# Side-chain changes in a minibinder against an AtuA-like protein

The target was a bacterial AtuA-like ferredoxin-fold domain-containing protein.

Target sequence: MLKIKVTLGEIAYARSGDKGSSSNVGIIFINSQIFDWAVKNLTCDVVGNYFSKIALGGVERYLMENLNAINFILKDSLDGGGSESLLNDAQGKTHAQGLLKMKVTIPKEIISNEV

Starting minibinder: GEAAPVTVKLKKEADLSEDELEKIAEKAAKKYVKKQGWKYKKLEVYLFLLKQDKDGIVRAPFFVYVVDDDDKKNKGIVVEINYKSKKKLN

Here is the predicted structure of the unmutated complex.
């Protein structure tokens, strides 16, 4: 199985925000095959390690299958926040931008074969 | 966990701000939480990625984080507001 290295921003859109001590990072994958991959691979541990210096209280996640999306809650986070804009792109300025820069190795066919 | 889905369909065409949509989502989430008998100390409401189709129909999903009194059994709700907007949203 051929795998390639990409950023999450090449295969998903994200938005973040915060309310008090926690931050939200919602991520929507461009198709259901990538979402299925993400459910198995973007675990709370993986995302928690990625944000280890920010999410001091750990990471929770909530699956939103009807949207091909995962919502991550970064507990006791530093420098939370995101866009309150009604834009439909991944132009959030904080933790969403950080998540979208994560590099992952993923099967090429689930990105390229959208039929 | 999985976020519980809640849909709110508005019957009339409307031009709604993000703040107005957030209030609608919060109200729907509070009603759902009360129906489920969930205890909580706070709800945190986050707009997810809004989409509008070619007919002007907006789908505005909000994630509502339901923080338990002890922050031990938190829950998620996705409230999706569907309505027709008079203006094009990007």
């Amino acid at each position: 199985m051929l795998k390639i290295k990409v950023t999450l921003g090449e295969i998903a859109y994200a938005r973040s925000g915060d309310k008090g001590s926690s931050s939200n990072v919602g991520i929507i994958f461009i198709n259901s095959q990538i979402f299925d991959w993400a459910v198995k691979n973007l675990t709370c541990d993986v995302v928690g390690n990625y944000f280890s210096k920010i999410a001091l209280g750990g990471v929770e996640r909530y699956l939103m299958e009807n949207l091909n999306a995962i919502n991550f809650i970064l507990k006791d986070s530093l420098d939370g926040g995101g866009s309150e804009s009604l834009l439909n792109d991944a132009q959030g300025k904080t933790h969403a931008q950080g998540l979208l820069k994560m590099k992952v190795t993923i099967p090429k066919e689930i990105i390229s074969n959208e039929v | 966990g999985e976020a519980a889905p809640v849909t709110v369909k508005l019957k009339k065409e409307a031009d709604l701000s993000e703040d107005e949509l957030e209030k609608i989502a919060e109200k729907a989430a509070k009603k759902y939480v009360k129906k489920q008998g969930w205890k909580y100390k706070k709800l945190e409401v986050y707009l997810f990625l809004l989409k509008q189709d070619k007919d002007g129909i907006v789908r505005a999903p909000f994630f509502v984080y339901v923080v338990d009194d002890d922050d031990k059994k938190n829950k998620g709700i996705v409230v999706e507001i569907n309505y027709k907007s008079k203006k094009k949203l990007n």

All structures and shifts in binding described here were computed, and none was measured.

## Trial 1: L47W

The L47W variant was built from the starting design, and its predicted binding was neither stronger nor weaker. Leu47, on the binder's second strand, lay against the target's Arg15, and tryptophan did the same. The larger ring found no additional partner, and leucine was kept.

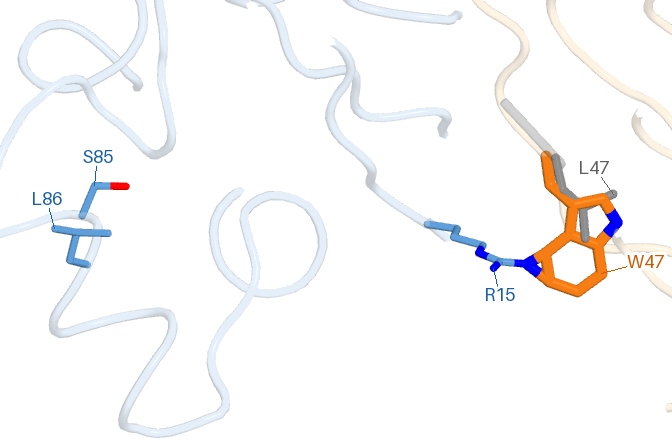
L47W beside target Arg15, Ser85 and Leu86, with the old side chain gray, the new one orange and target residues blue. The close-ups each come from a single predicted structure, whose polar contacts are dashed; a bond that most other predictions lack is treated as absent in the text.

## Trial 2: E18F and F63L

Together, E18F and F63L left a far weaker predicted binder. Glu18, on the binder's first helix, had formed a salt bridge with target Arg15, while Phe63, on its third strand, had rested against target Tyr62, Asn71 and Ile73. The variant could not be placed reliably on the target, so its contacts were unknown. This trial could not separate the loss of the charge from the loss of the ring at 63, and both changes were dropped.

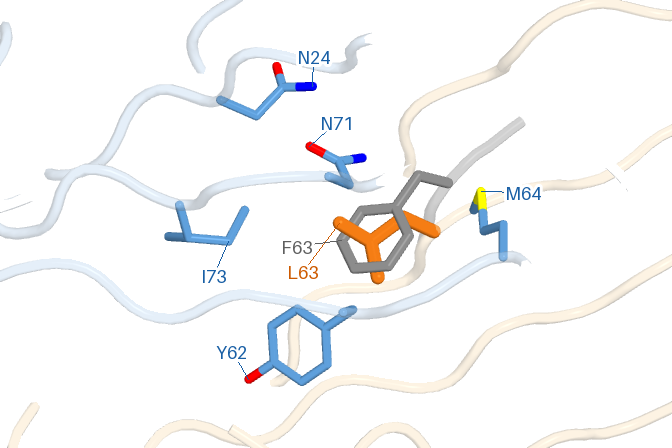
F63L with target Tyr62, Met64, Asn71 and Ile73.

## Trial 3: L49F

With L49F, modelled recognition of the target deteriorated. Leu49, on the binder's second strand, had touched target Tyr13 and Ile28, whereas phenylalanine kept only Ile28. Binder Tyr65 also lost its hydrogen bond to target Glu60 and its packing against Glu60 and Tyr62, suggesting that the bulkier ring shifted how the binder sat. The starting design stayed.

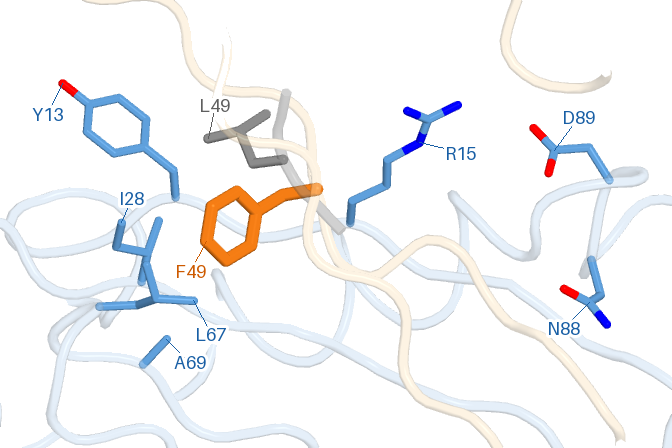
L49F among target Tyr13, Arg15, Ile28 and Leu67.

## Trial 4: E18N and F63W

E18N and F63W in the binder were expected to lower affinity sharply. Asparagine removed the charge that had paired with target Arg15, and tryptophan enlarged the ring facing target Tyr62, Asn71 and Ile73. Either could have done harm, but no dependable bound structure emerged to show how. Neither was kept.

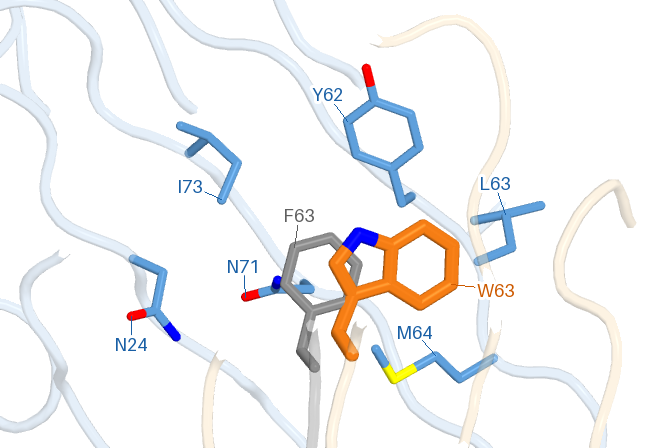
F63W near target Asn24, Tyr62, Asn71 and Ile73.

## Trial 5: E2R

The E2R variant, made from the starting design, was predicted to be the stronger binder. Glu2, in the binder's N-terminal loop, had placed a negative charge close to target Glu65. Arginine instead lay along Glu65 and formed a salt bridge with it. Turning repulsion into attraction probably accounted for the gain, and this became the best design so far.

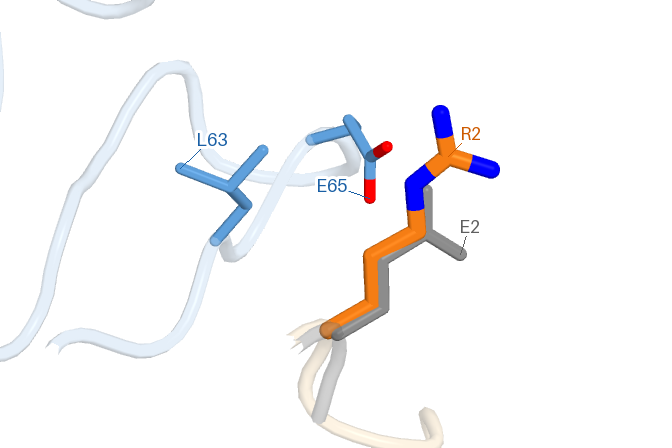
E2R beside target Leu63 and Glu65.

## Trial 6: Y65R

Y65R left the binder about as good in the predictions as the best design so far. Tyr65, on its third strand, had hydrogen-bonded to target Glu60 and packed against Glu60, Tyr62 and Ile73. Arginine made a salt bridge with Glu60 and still touched Ile73, but it approached the target's positive Lys75, and binder Asn74 lost a backbone hydrogen bond to target Tyr62. The gains and costs seemed to cancel, and tyrosine stayed.

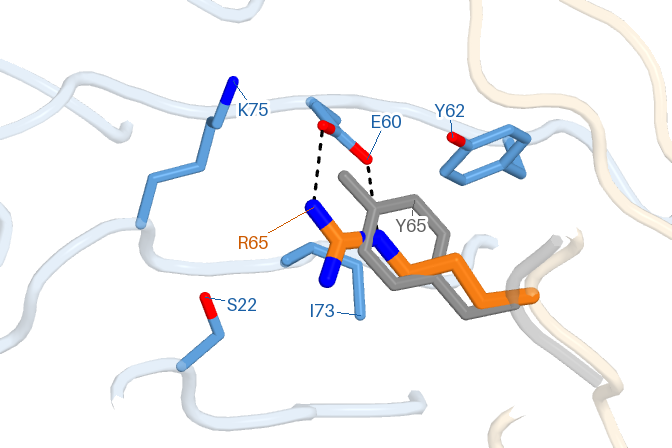
Y65R with target Glu60, Tyr62, Ile73 and Lys75.

## Trial 7: F63W

When F63W was made alone, computed recognition deteriorated severely. Binder Phe63 had fitted against target Tyr62, Asn71 and Ile73, but with tryptophan the bound arrangement became uncertain. The double ring was plausibly too large for this site, and it did its damage with binder Glu18 intact. Phenylalanine was retained.

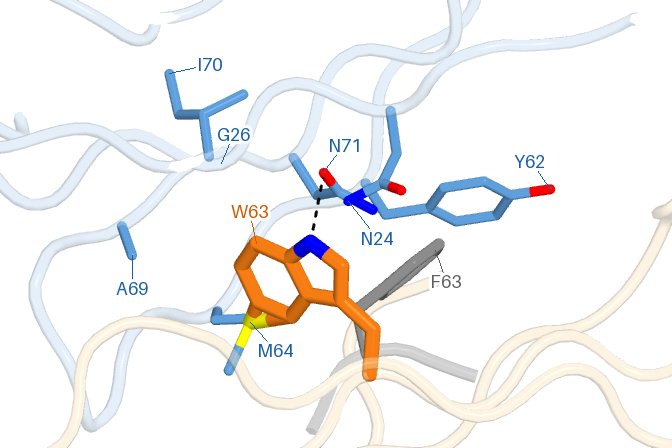
F63W among target Asn24, Tyr62, Met64 and Asn71.

## Trial 8: Y46A

Y46A was expected to lower affinity greatly. Tyr46, on the binder's second strand, had covered target Gly17, Asp18, Lys19 and Asn24, and the alanine variant gave no trustworthy complex. A flat ring can lie across backbone and polar side chains alike, and a methyl group presumably could not replace that surface. The change was discarded.

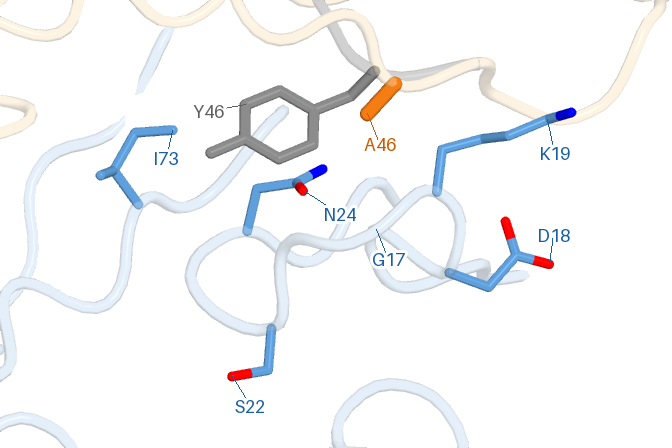
Y46A facing target Gly17, Asp18, Lys19 and Asn24.

## Trial 9: F48I and L49F

The variant carrying F48I and L49F was built from the best design so far and was the stronger predicted binder. On the binder's second strand, Phe48 had contacted target Gly26, Ile27, Ile28, Met64 and Ala69, of which isoleucine kept Ile28 and Met64. At position 49, phenylalanine held on to target Ile28 and exchanged Tyr13 for Leu67. Binder Leu47 also gained a backbone hydrogen bond to target Arg15.

Since L49F alone had hurt the starting design, the smaller neighbor may have made room for its ring on this hydrophobic patch. F48I was not tested alone, so the credit belonged to the pair. Both were carried forward with E2R.

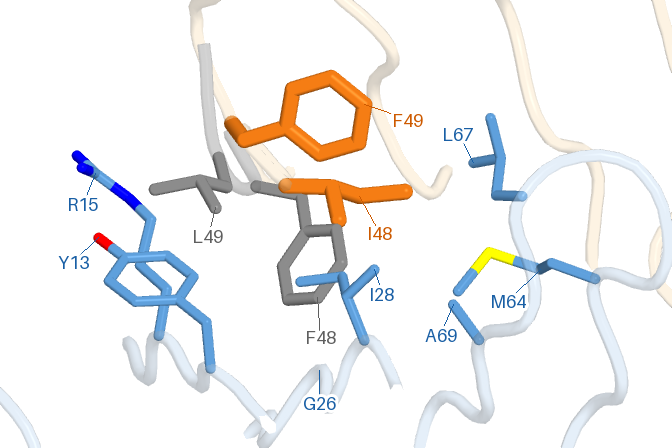
F48I and L49F against target Tyr13, Ile28, Met64 and Leu67.

## Trial 10: I48V

I48V left an about equally good binder in the model. Valine, one carbon smaller, reached target Ile28 and Met64 just as isoleucine had. Elsewhere, binder Val45 gained a backbone hydrogen bond to target Lys19 and binder Phe63 reached Met64, while binder Tyr46 lost target Asp18. Either branched side chain appeared sufficient, and Ile48 stayed.

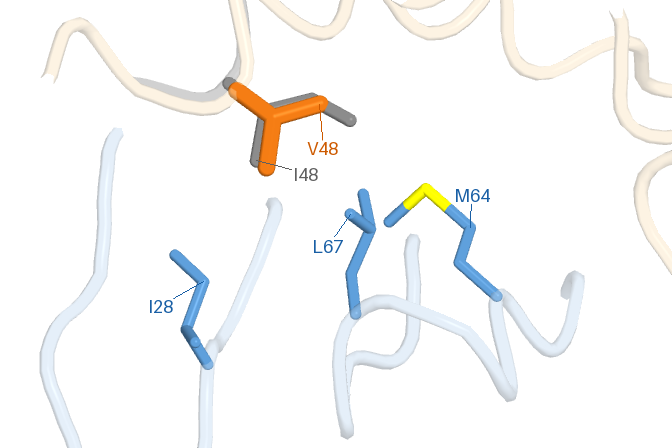
I48V with target Ile28, Met64 and Leu67.

## Trial 11: I48W

Once I48W was made, predicted recognition worsened. Tryptophan extended beyond target Ile28 and Met64 to Gly26, Ile27, Ala69, Ile70 and Asn71, hydrogen-bonding to the last. Binder Phe49 meanwhile left target Leu67 for Tyr13, Ala14 and Arg15. The wider contacts did not explain the loss, though adjacent large rings may have crowded each other, as they may have with L49F alone. Isoleucine was kept.

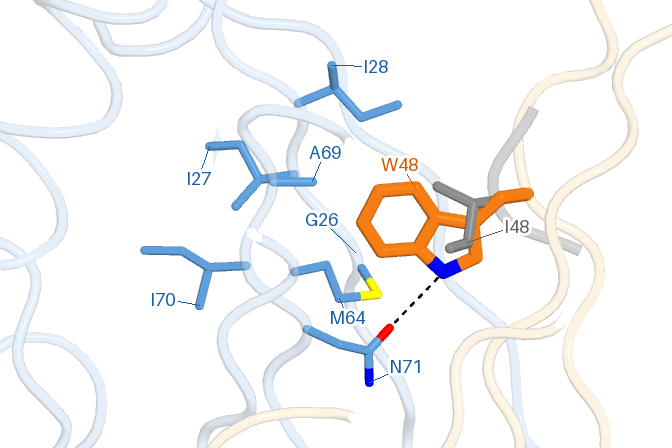
I48W among target Gly26, Ile28, Met64, Ala69 and Asn71.

## Trial 12: P61A

P61A in the binder was expected to raise affinity. Pro61, on the third strand, had leaned on target Leu67, which alanine only grazed. However, binder Tyr46 now reached target Ser23 and Ile73, and binder Phe63 reached target Met64. Target Arg15 lost both its salt bridge with binder Glu18 and its backbone hydrogen bond with binder Leu47.

Proline restricts the backbone and lacks the amide hydrogen used in strand pairing, so alanine may have let the sheet seat its aromatic residues better. The change joined the best design so far.

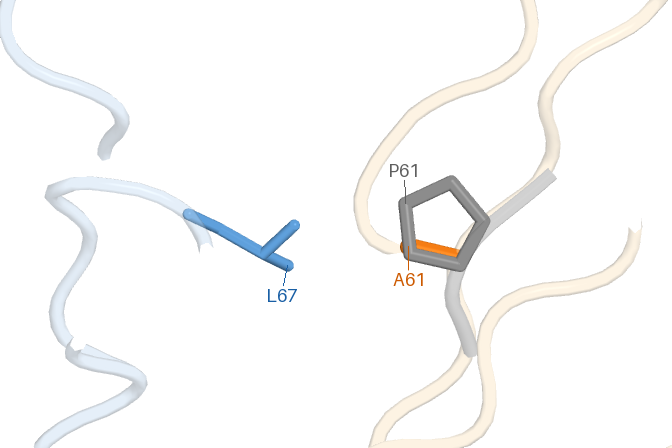
P61A beside target Leu67.

## Trial 13: F63L

F63L on its own left a much weaker predicted binder. Leucine kept target Met64 and Asn71 but no longer reached Tyr62 or Ile73. Binder Arg2, Tyr46 and Phe49 also lost contact with target Leu63, Ser23 and Leu67, respectively. A new hydrogen bond from binder Tyr65 to target Asn71 evidently did not compensate. With tryptophan also faring badly, the site seemed to need phenylalanine's size and flat shape, and Phe63 stayed.

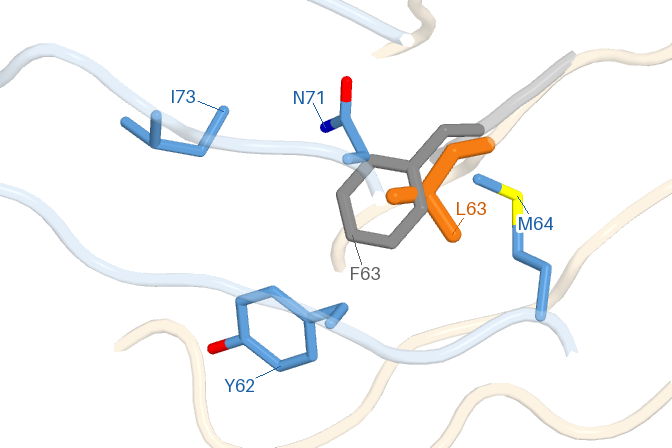
F63L facing target Tyr62, Met64, Asn71 and Ile73.

## Trial 14: A3L

With A3L, modelled recognition fell steeply. Ala3, in the binder's N-terminal loop, had made a main-chain hydrogen bond with the backbone of target Leu63. Leucine gave this up and touched target Tyr62. Binder Gly1 lost its backbone pairing with target Arg61, and binder Arg2 and Tyr46 lost target Leu63 and Asp18, respectively. The larger side chain probably pried the terminus off the target's strand, and it was not kept.

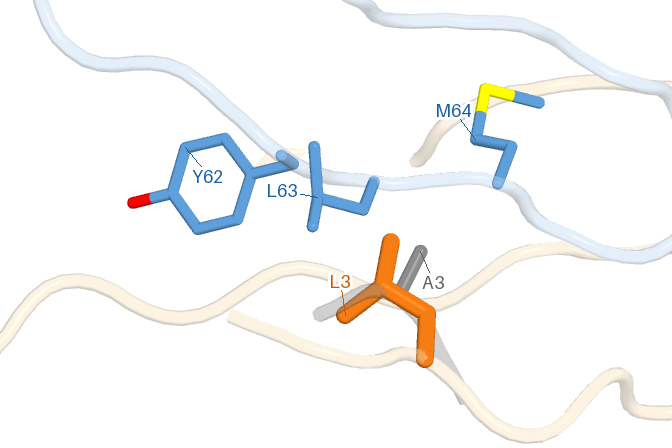
A3L alongside target Tyr62, Leu63 and Met64.

## Trial 15: E44L and F49L

The variant with E44L and F49L was computed to bind neither more nor less strongly than the best design so far. On the binder's second strand, Leu44 lay against target Lys19 as glutamate had. Leu49 kept target Ile28 but lost Leu67, which binder Ala61 picked up. Binder Asp71 gained a backbone hydrogen bond to target Lys75, while binder Tyr46 lost target Gly17 and Ser23. Both positions seemed tolerant, although opposing effects could not be excluded. Neither change was adopted.

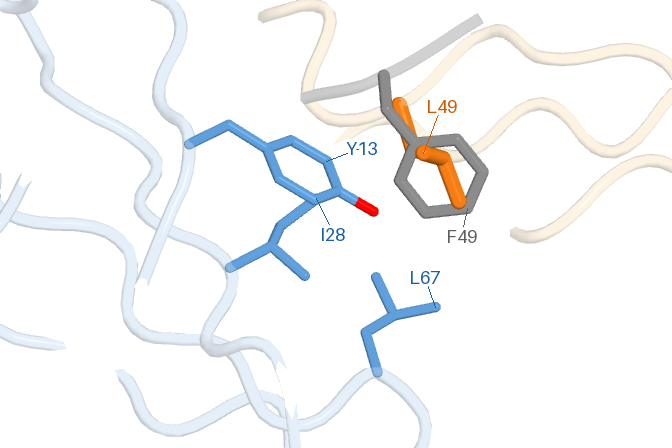
F49L with target Tyr13, Ile28 and Leu67.

## Trial 16: L47Q

L47Q was expected to leave affinity essentially intact. Glutamine preserved the packing against target Arg15 and added a hydrogen bond to it, which may only have replaced bonds to water. As with tryptophan, the position appeared to have little preference, and leucine remained.

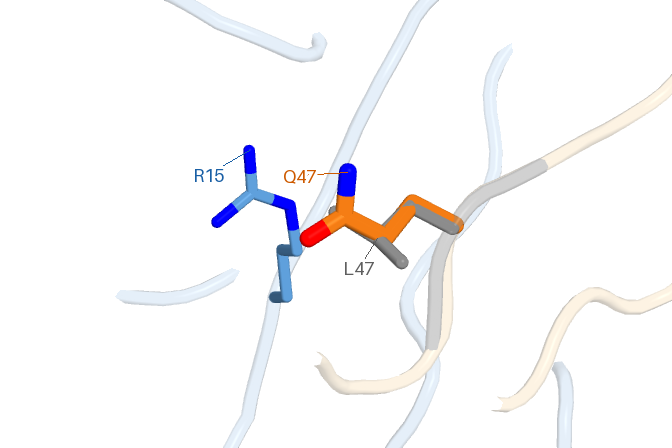
L47Q beside target Arg15.

## Final design: E2R, F48I, L49F and P61A

The best design overall came from trial 12. Its interface was modelled with confidence, and it was predicted to bind far better than the start.

Final sequence: GRAAPVTVKLKKEADLSEDELEKIAEKAAKKYVKKQGWKYKKLEVYLIFLKQDKDGIVRAAFFVYVVDDDDKKNKGIVVEINYKSKKKLN

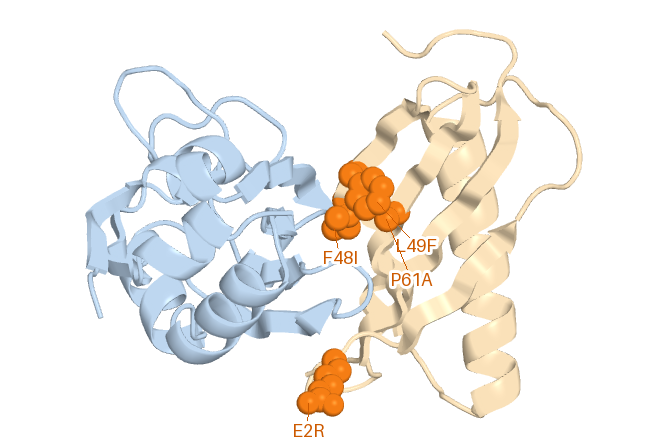
The final complex, with the target pale blue, the binder pale orange and the side chains changed by E2R, F48I, L49F and P61A as orange spheres.

## What the predictions favored

The predictions favored an interface carried by the binder's Tyr46, spread over target Gly17 to Lys19 and Asn24, and its Phe63, fitted against target Tyr62, Met64, Asn71 and Ile73. At the binder's N-terminus, they favored a positive residue at 2, opposite target Glu65, and a small one at 3, preserving backbone pairing with target Arg61 and Leu63.

The target's hydrophobic patch of Ile28, Met64 and Leu67 was best served by isoleucine or valine at binder position 48 beside phenylalanine at 49, with leucine at 49 also accepted alongside E44L. Alanine was preferred to proline at binder position 61. Position 47 tolerated varied side chains, and 65 took tyrosine or arginine.

The binder changes to avoid were cutting Tyr46 down to alanine, shrinking or enlarging Phe63, adding bulk at 3, placing an acid at 2, and putting large rings at both 48 and 49.